Biochemist: This site on zebrafish NUDT18 mixes a strand's backbone hydrogen-bonding groups with greasy, aromatic and charged side chains. How can one minibinder satisfy them all?

The target is: MDSQSSILEENLEKILRGEGLEFDSVAEQVDPVTLRKNVCYIVGAVIFNSKEEVLMVQEAKRECYGRWYLPAGRMEECESILEALQREVREEAGIDCQPITLLLVQEQGPRWVRFIFLAEETGGSLKTTAEADDESLQAHWWDRKSPLPLRAHDILSLIDAGLKYRRNPWFPVTQPVDFPCHVVCQRLFLTFISSRADADDRLWLLMSNNNTSHHPRLPIVVSFRTYISKAVSKLIEDCMPSSYISVHIRGILGVQHNGRIPGKTDGICFNTLVLLENTEEGAEIGSPPSLETDCYRWQEVTNQGLKAKIIERIKDGSVLPFQSL

The starting binder is: SEKVHITIIVEGSPEEIREFLKRVSEIAKGLPLWIYIIRLGNRVHIAIKGDPEEVKKLAEEILRIARELGLKVEVEIEVEK

A model of the two together, with the target as the first chain:
Amino acid sequence: MDSQSSILEENLEKILRGEGLEFDSVAEQVDPVTLRKNVCYIVGAVIFNSKEEVLMVQEAKRECYGRWYLPAGRMEECESILEALQREVREEAGIDCQPITLLLVQEQGPRWVRFIFLAEETGGSLKTTAEADDESLQAHWWDRKSPLPLRAHDILSLIDAGLKYRRNPWFPVTQPVDFPCHVVCQRLFLTFISSRADADDRLWLLMSNNNTSHHPRLPIVVSFRTYISKAVSKLIEDCMPSSYISVHIRGILGVQHNGRIPGKTDGICFNTLVLLENTEEGAEIGSPPSLETDCYRWQEVTNQGLKAKIIERIKDGSVLPFQSL
Amino acid sequence: SEKVHITIIVEGSPEEIREFLKRVSEIAKGLPLWIYIIRLGNRVHIAIKGDPEEVKKLAEEILRIARELGLKVEVEIEVEK
């Protein structure tokens, strides 16, 4: 009976659509992260008006006083990521906004994450110099051409990504979903594709065996001391006997966070799409690498529609970009 | 039986990264080491674990290739006990 396979396929579809799954406890004794104690989350907004001018705020902070940047700031306790975005845009620019999609997730070291959104104006009015405060001096729509003293030039590629997405989206709308998580982790959509010239591609997913659930689950890797993206290395080291393993993190399928209970739900789960690119034995030979543990197994995806969707996302790179700084 | 864990981080254009990875795979094949490569965009992390002498030899070759291709490079070294 394949009722467990049917449940798995339904869960995979949810993740591919950017929906979440309830977060199971991780196996080990891992202390929860705490916002503003050992993690720092930043939100930033790319917002255009009807003329394709971008919303900018003039910085009030001493280090960058009078220079211009996107509306951006630190998340506060008991906020969702979307609530933080809307609060920061309102505080710094006077504008109400509706998030459209994440454009990029950035990470710097183990406990700094920045969420960049495309959003649209829904109300409010631009902050004027008469309303200047510690958050910002004022806000303006920038034509992206006139000289403007920028706080930093990193935002130029973010603005360009927002324009490109607005005109021709290349990945599904992806917004954070309301699921609690106590650690910074990745749920891995770790894939292996066998491609042969005269046959349909075959697709395998790495699945976890060691849970109390009645159905298989995707592996979770917890981030501790280095780049979030690097956490995949520990899983590979633990379960694969090959002396040479290469993986390509394609991007993010979804983001899970809730933030309601400080010190207990301040974590984030990234659902990440990962391709195993084993250069000689794996991708072109027809079977995934052997596993040296009972903790994991390879599961072939035999549903043709689901297989096609996953392979398309991998090959086209139609996923939310993920960047280590 | 002291082990060394070196992480080499390189960054470059898509074409440079493709050539880099091709050359690394050619020199890393069959070595008595564990080699884990994580690619994220145009940034690649190469973790090498094993006997210190062998790790140093491979790391030197990888760094040479990176320099020949003009890649931006960072190195981290850890010693396991």

Structural biologist: Every structure and binding outcome here is predicted rather than measured. The binder has 81 residues, so all higher numbers belong to the target. Its second strand pairs with target residues S243 to I249, while its first helix lies against Y244.

Biochemist: The start is our running best. Does binding survive A28->W/I37->A intact?

Structural biologist: No, it is predicted to weaken greatly. On the helix, W28 still meets Y244. On the second strand, A37 keeps its backbone hydrogen bonds but no longer reaches that ring. Either mutation could spoil the fit around Y244.

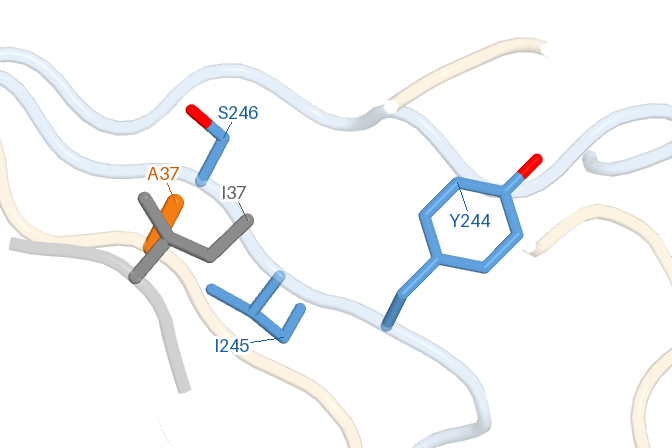
I37->A beside target Y244, I245 and S246, with the old side chain gray, the new one orange and target residues blue. Only one of the repeated predictions is pictured each time, with dashes for its possible hydrogen bonds; only those that persist from model to model count as bonds in the text.

Biochemist: What is the expected outcome of A28->V alone?

Structural biologist: Probably much diminished binding. A28 rests against Y244, whereas with valine the binder cannot be placed reliably. That suggests little room for a branched side chain.

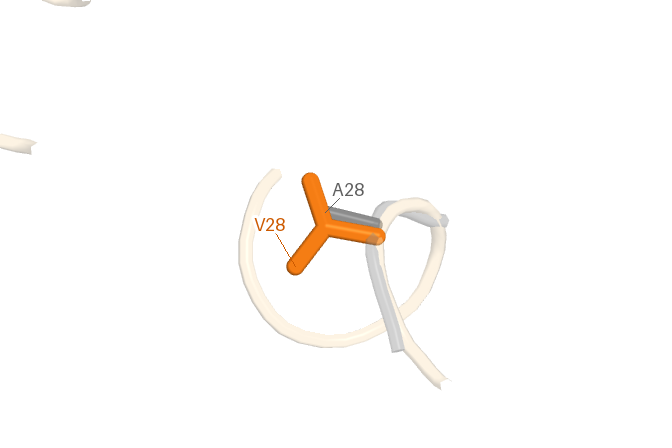
A28->V, with the old binder laid onto the new pose.

Biochemist: True or false: with L21->M/I37->A, the design no longer binds as well as the running best.

Structural biologist: False; predicted binding is about equal, and the start stays. Helix position 21 only grazes the target either way. A37 again loses Y244 but stays paired, which points to tryptophan as the likelier problem earlier.

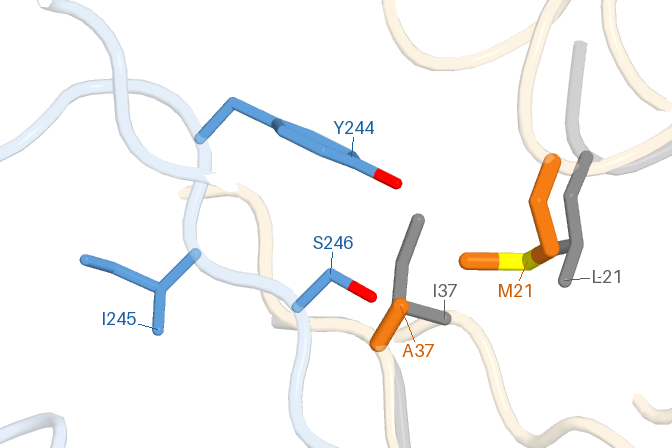
L21->M/I37->A with target Y244, I245 and S246.

Biochemist: Is I37->V/A47->V going to bind worse?

Structural biologist: No, better by prediction, and it becomes the running best. V37 preserves the packing against Y244 and S246 and the backbone bonds to I245 and V247. V47, on the third strand, just brushes K230. These contacts hardly explain the gain, and neither mutation can take sole credit.

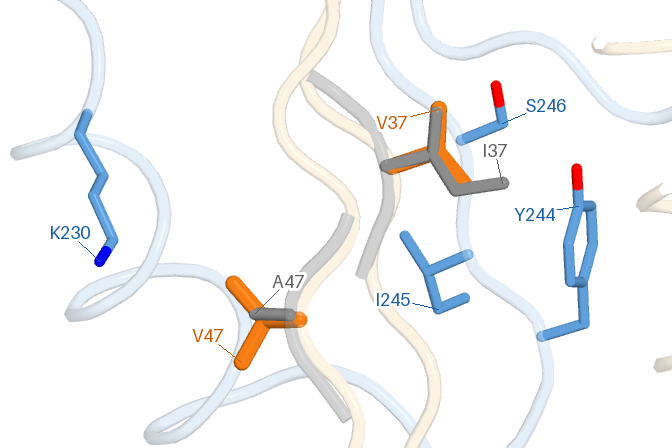
I37->V/A47->V with target K230, Y244, I245 and S246.

Biochemist: Building on that, is S25->I/R43->M beneficial, detrimental or neutral?

Structural biologist: Detrimental, in the prediction. Helix position 25 touches Y244 either way. On the third strand, R43 hydrogen-bonds to Y227 and the backbone of S324 and L325, while methionine merely leans on S324. Losing those polar links is a plausible cost.

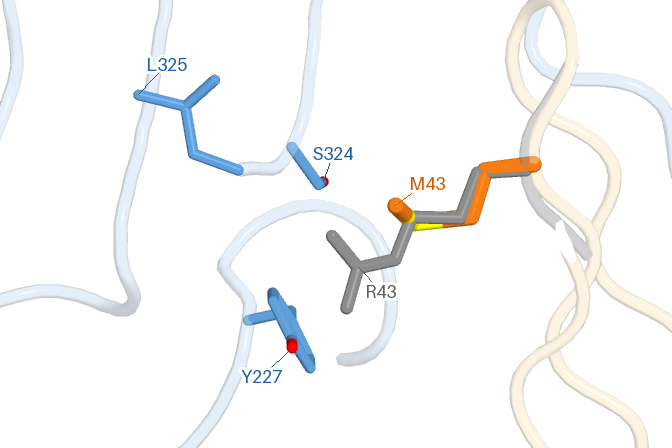
R43->M with target Y227, S324 and L325.

Biochemist: Does binding survive I35->N/V37->M intact?

Structural biologist: Yes, modelled binding is about the same, so the running best stands. N35 trades backbone bonds with S243 and I245 for one with Y244, and M37 loses its Y244 packing. New hydrogen bonds, from binder H5 to E237 and from the A28 and L31 backbones to Y244, may compensate.

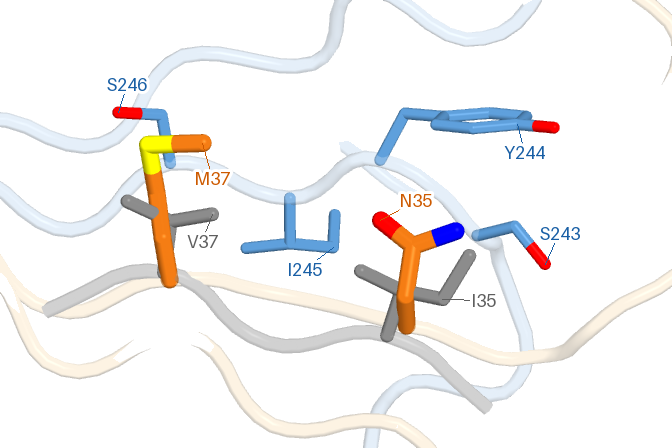
I35->N/V37->M with target S243, Y244, I245 and S246.

Biochemist: What should we expect from I35->E/I38->Q?

Structural biologist: Probably far weaker binding, with no dependable pose. I35 lies against Y244, and I38 nestles among K230, S233, V247 and I249. Burying a charge or an amide there is presumably costly, though their effects cannot be separated.

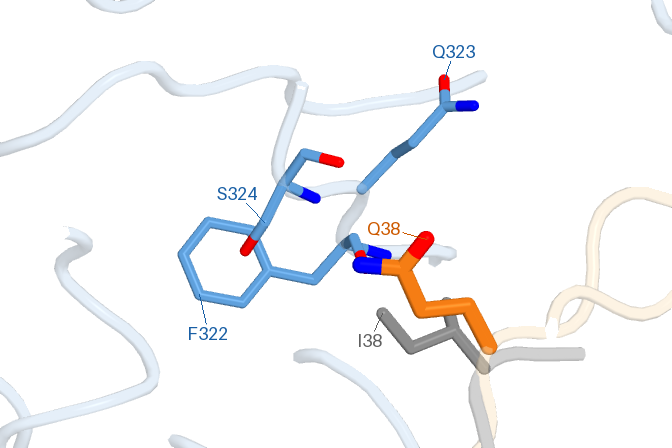
I38->Q with target F322, Q323 and S324, the old binder laid onto the new pose.

Biochemist: True or false: T7->R/V37->I binds less well than the running best.

Structural biologist: True, far less well by prediction, and its placement is uncertain. T7, on the first strand, hydrogen-bonds to K230, so arginine could bring two positive charges together. Isoleucine at 37 is tolerated in the start, but may contribute here.

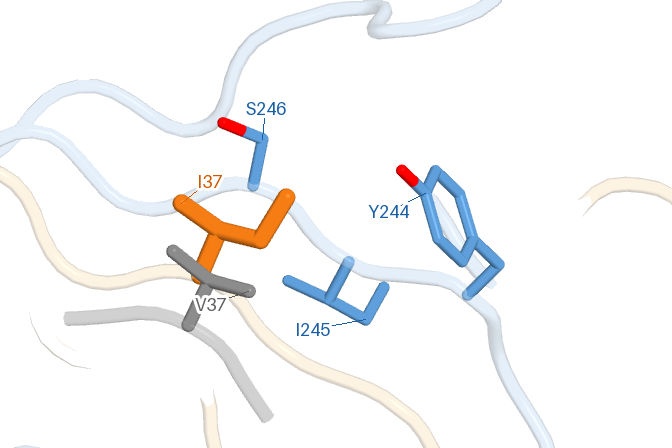
V37->I with target Y244, I245 and S246.

Biochemist: Is A28->S/V37->I going to bind worse?

Structural biologist: Yes, it is predicted to be far worse, without a trustworthy pose. Serine is small, but its hydroxyl may suit Y244 less than alanine's methyl, and it favors helices less. Again, I37 could share the blame.

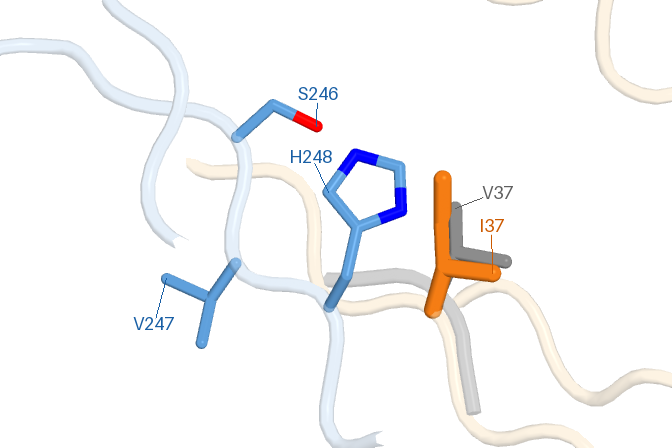
V37->I with target S246, V247 and H248, the old binder laid onto the new pose.

Biochemist: Choose a label for I35->V/H45->Y: beneficial, detrimental or neutral.

Structural biologist: Beneficial, as modelled, and both mutations carry forward. V35 still contacts Y244 and pairs with I245. On the third strand, Y45 keeps histidine's packing against Y227 and K230 and adds hydrogen bonds to S229 and S324. Its longer reach may help, although valine could matter too.

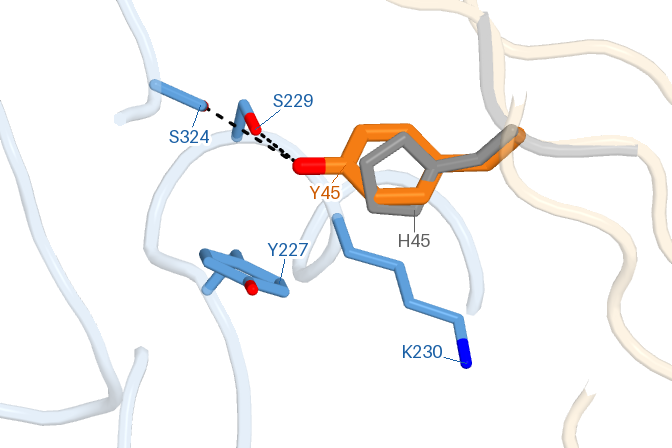
H45->Y with target Y227, S229, K230 and S324.

Biochemist: Does binding survive V35->L intact?

Structural biologist: No, it is expected to weaken. Leucine touches Y244 but loses the backbone bond to I245, while binder S25 and A28 come away from Y244. Its shape seems to disturb both strand and helix. Branching near the backbone may help, though asparagine is tolerated alongside M37.

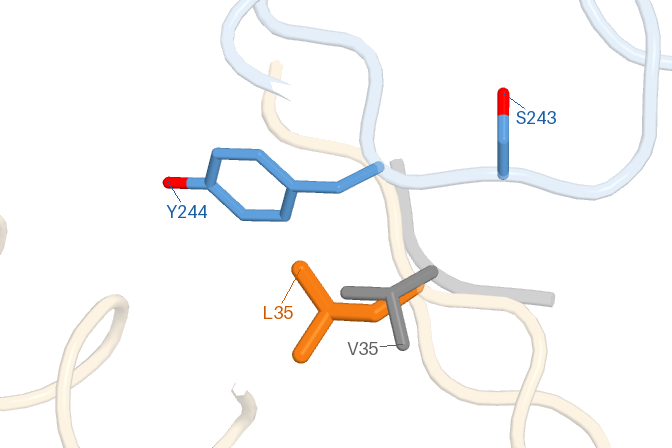
V35->L with target S243 and Y244.

Biochemist: What is the expected outcome of Y36->A?

Structural biologist: Probably improved binding, making this the running best. On the second strand, Y36 presses against I236, E237 and I245, whereas alanine only skims the two isoleucines. Binder W34 now reaches I236, and K29 reaches T279. Removing the ring may let the surrounding residues settle better.

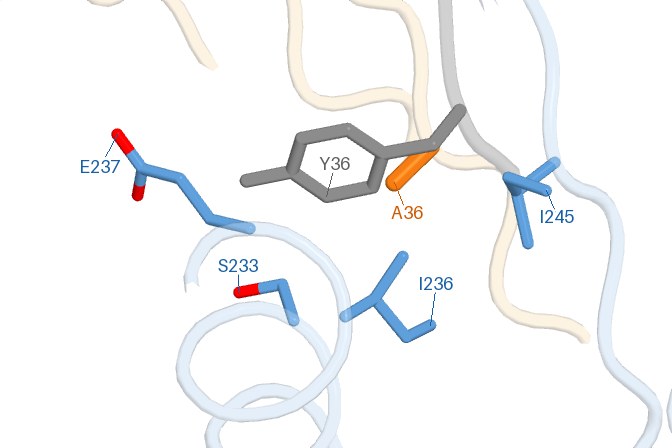
Y36->A with target S233, I236, E237 and I245.

Biochemist: True or false: V37->Y/R39->L binds less well than that design.

Structural biologist: True, though the predicted loss is slight. Both positions keep their backbone bonds, and L39 meets H248 as arginine does. Y37 loses valine's packing against Y244 and S246, and binder A28 and K29 lose theirs against Y244, perhaps because tyrosine is too bulky.

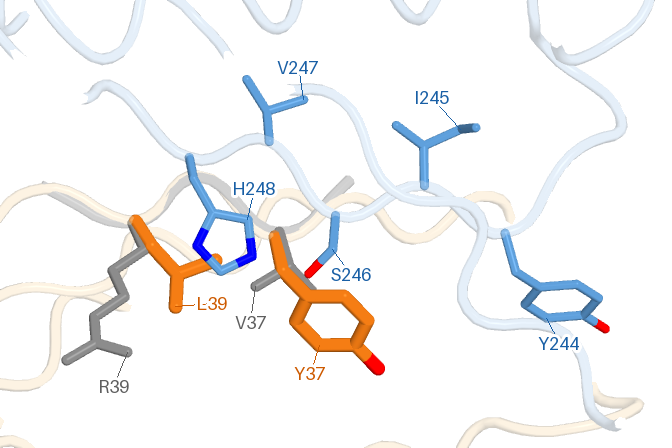
V37->Y/R39->L with target Y244, I245, S246, V247 and H248.

Biochemist: Is R39->S/Y45->L going to bind worse?

Structural biologist: No, about equally by prediction, so neither is kept. S39 retains the H248 contact and backbone bonds to V247 and I249. L45 touches only K230, while binder R43 regains its bond to the S324 backbone. Tyrosine's hydrogen bonds therefore look dispensable, at least in this combination.

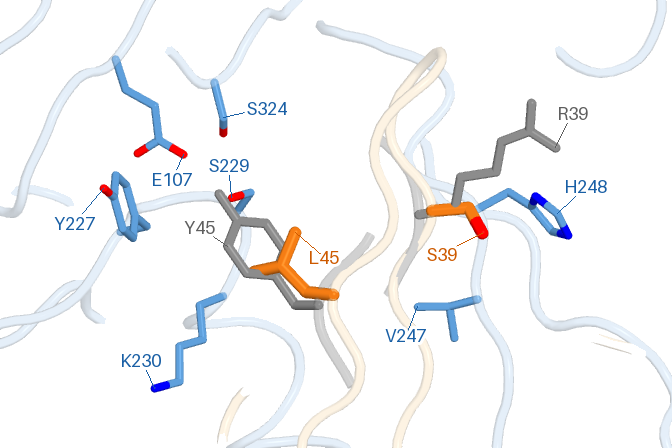
R39->S/Y45->L with target Y227, S229, K230, V247, H248 and S324.

Biochemist: Which design is best overall?

Structural biologist: The one carrying I35->V/Y36->A/I37->V/H45->Y/A47->V, predicted to bind far better than the start, with a confidently modelled interface.

Its sequence is: SEKVHITIIVEGSPEEIREFLKRVSEIAKGLPLWVAVIRLGNRVYIVIKGDPEEVKKLAEEILRIARELGLKVEVEIEVEK

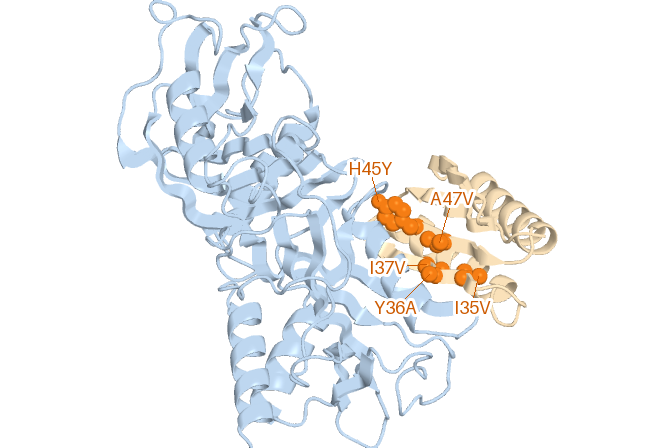
The final complex, with the target pale blue, the binder pale orange and side chains that differ from the start as orange spheres.

Biochemist: What does this target want from a binder?

Structural biologist: The predictions favor a strand paired through the backbone at binder positions 35, 37 and 39, with compact valines at the first two and latitude at the third. They favor alanine at 28 against Y244, and at 36 beside I236. Hydrophobic I38 and L40 cover the patch around I249. Around that core, T7 bonds to K230, R43 to the L325 backbone and K49 to E237, while 45 takes tyrosine or, alongside S39, leucine.

They disfavor larger residues at 28, leucine at 35 and tyrosine at 36. Less certainly, since the mutations come paired, they argue against arginine at 7, glutamate at 35, tyrosine at 37, glutamine at 38 and methionine at 43.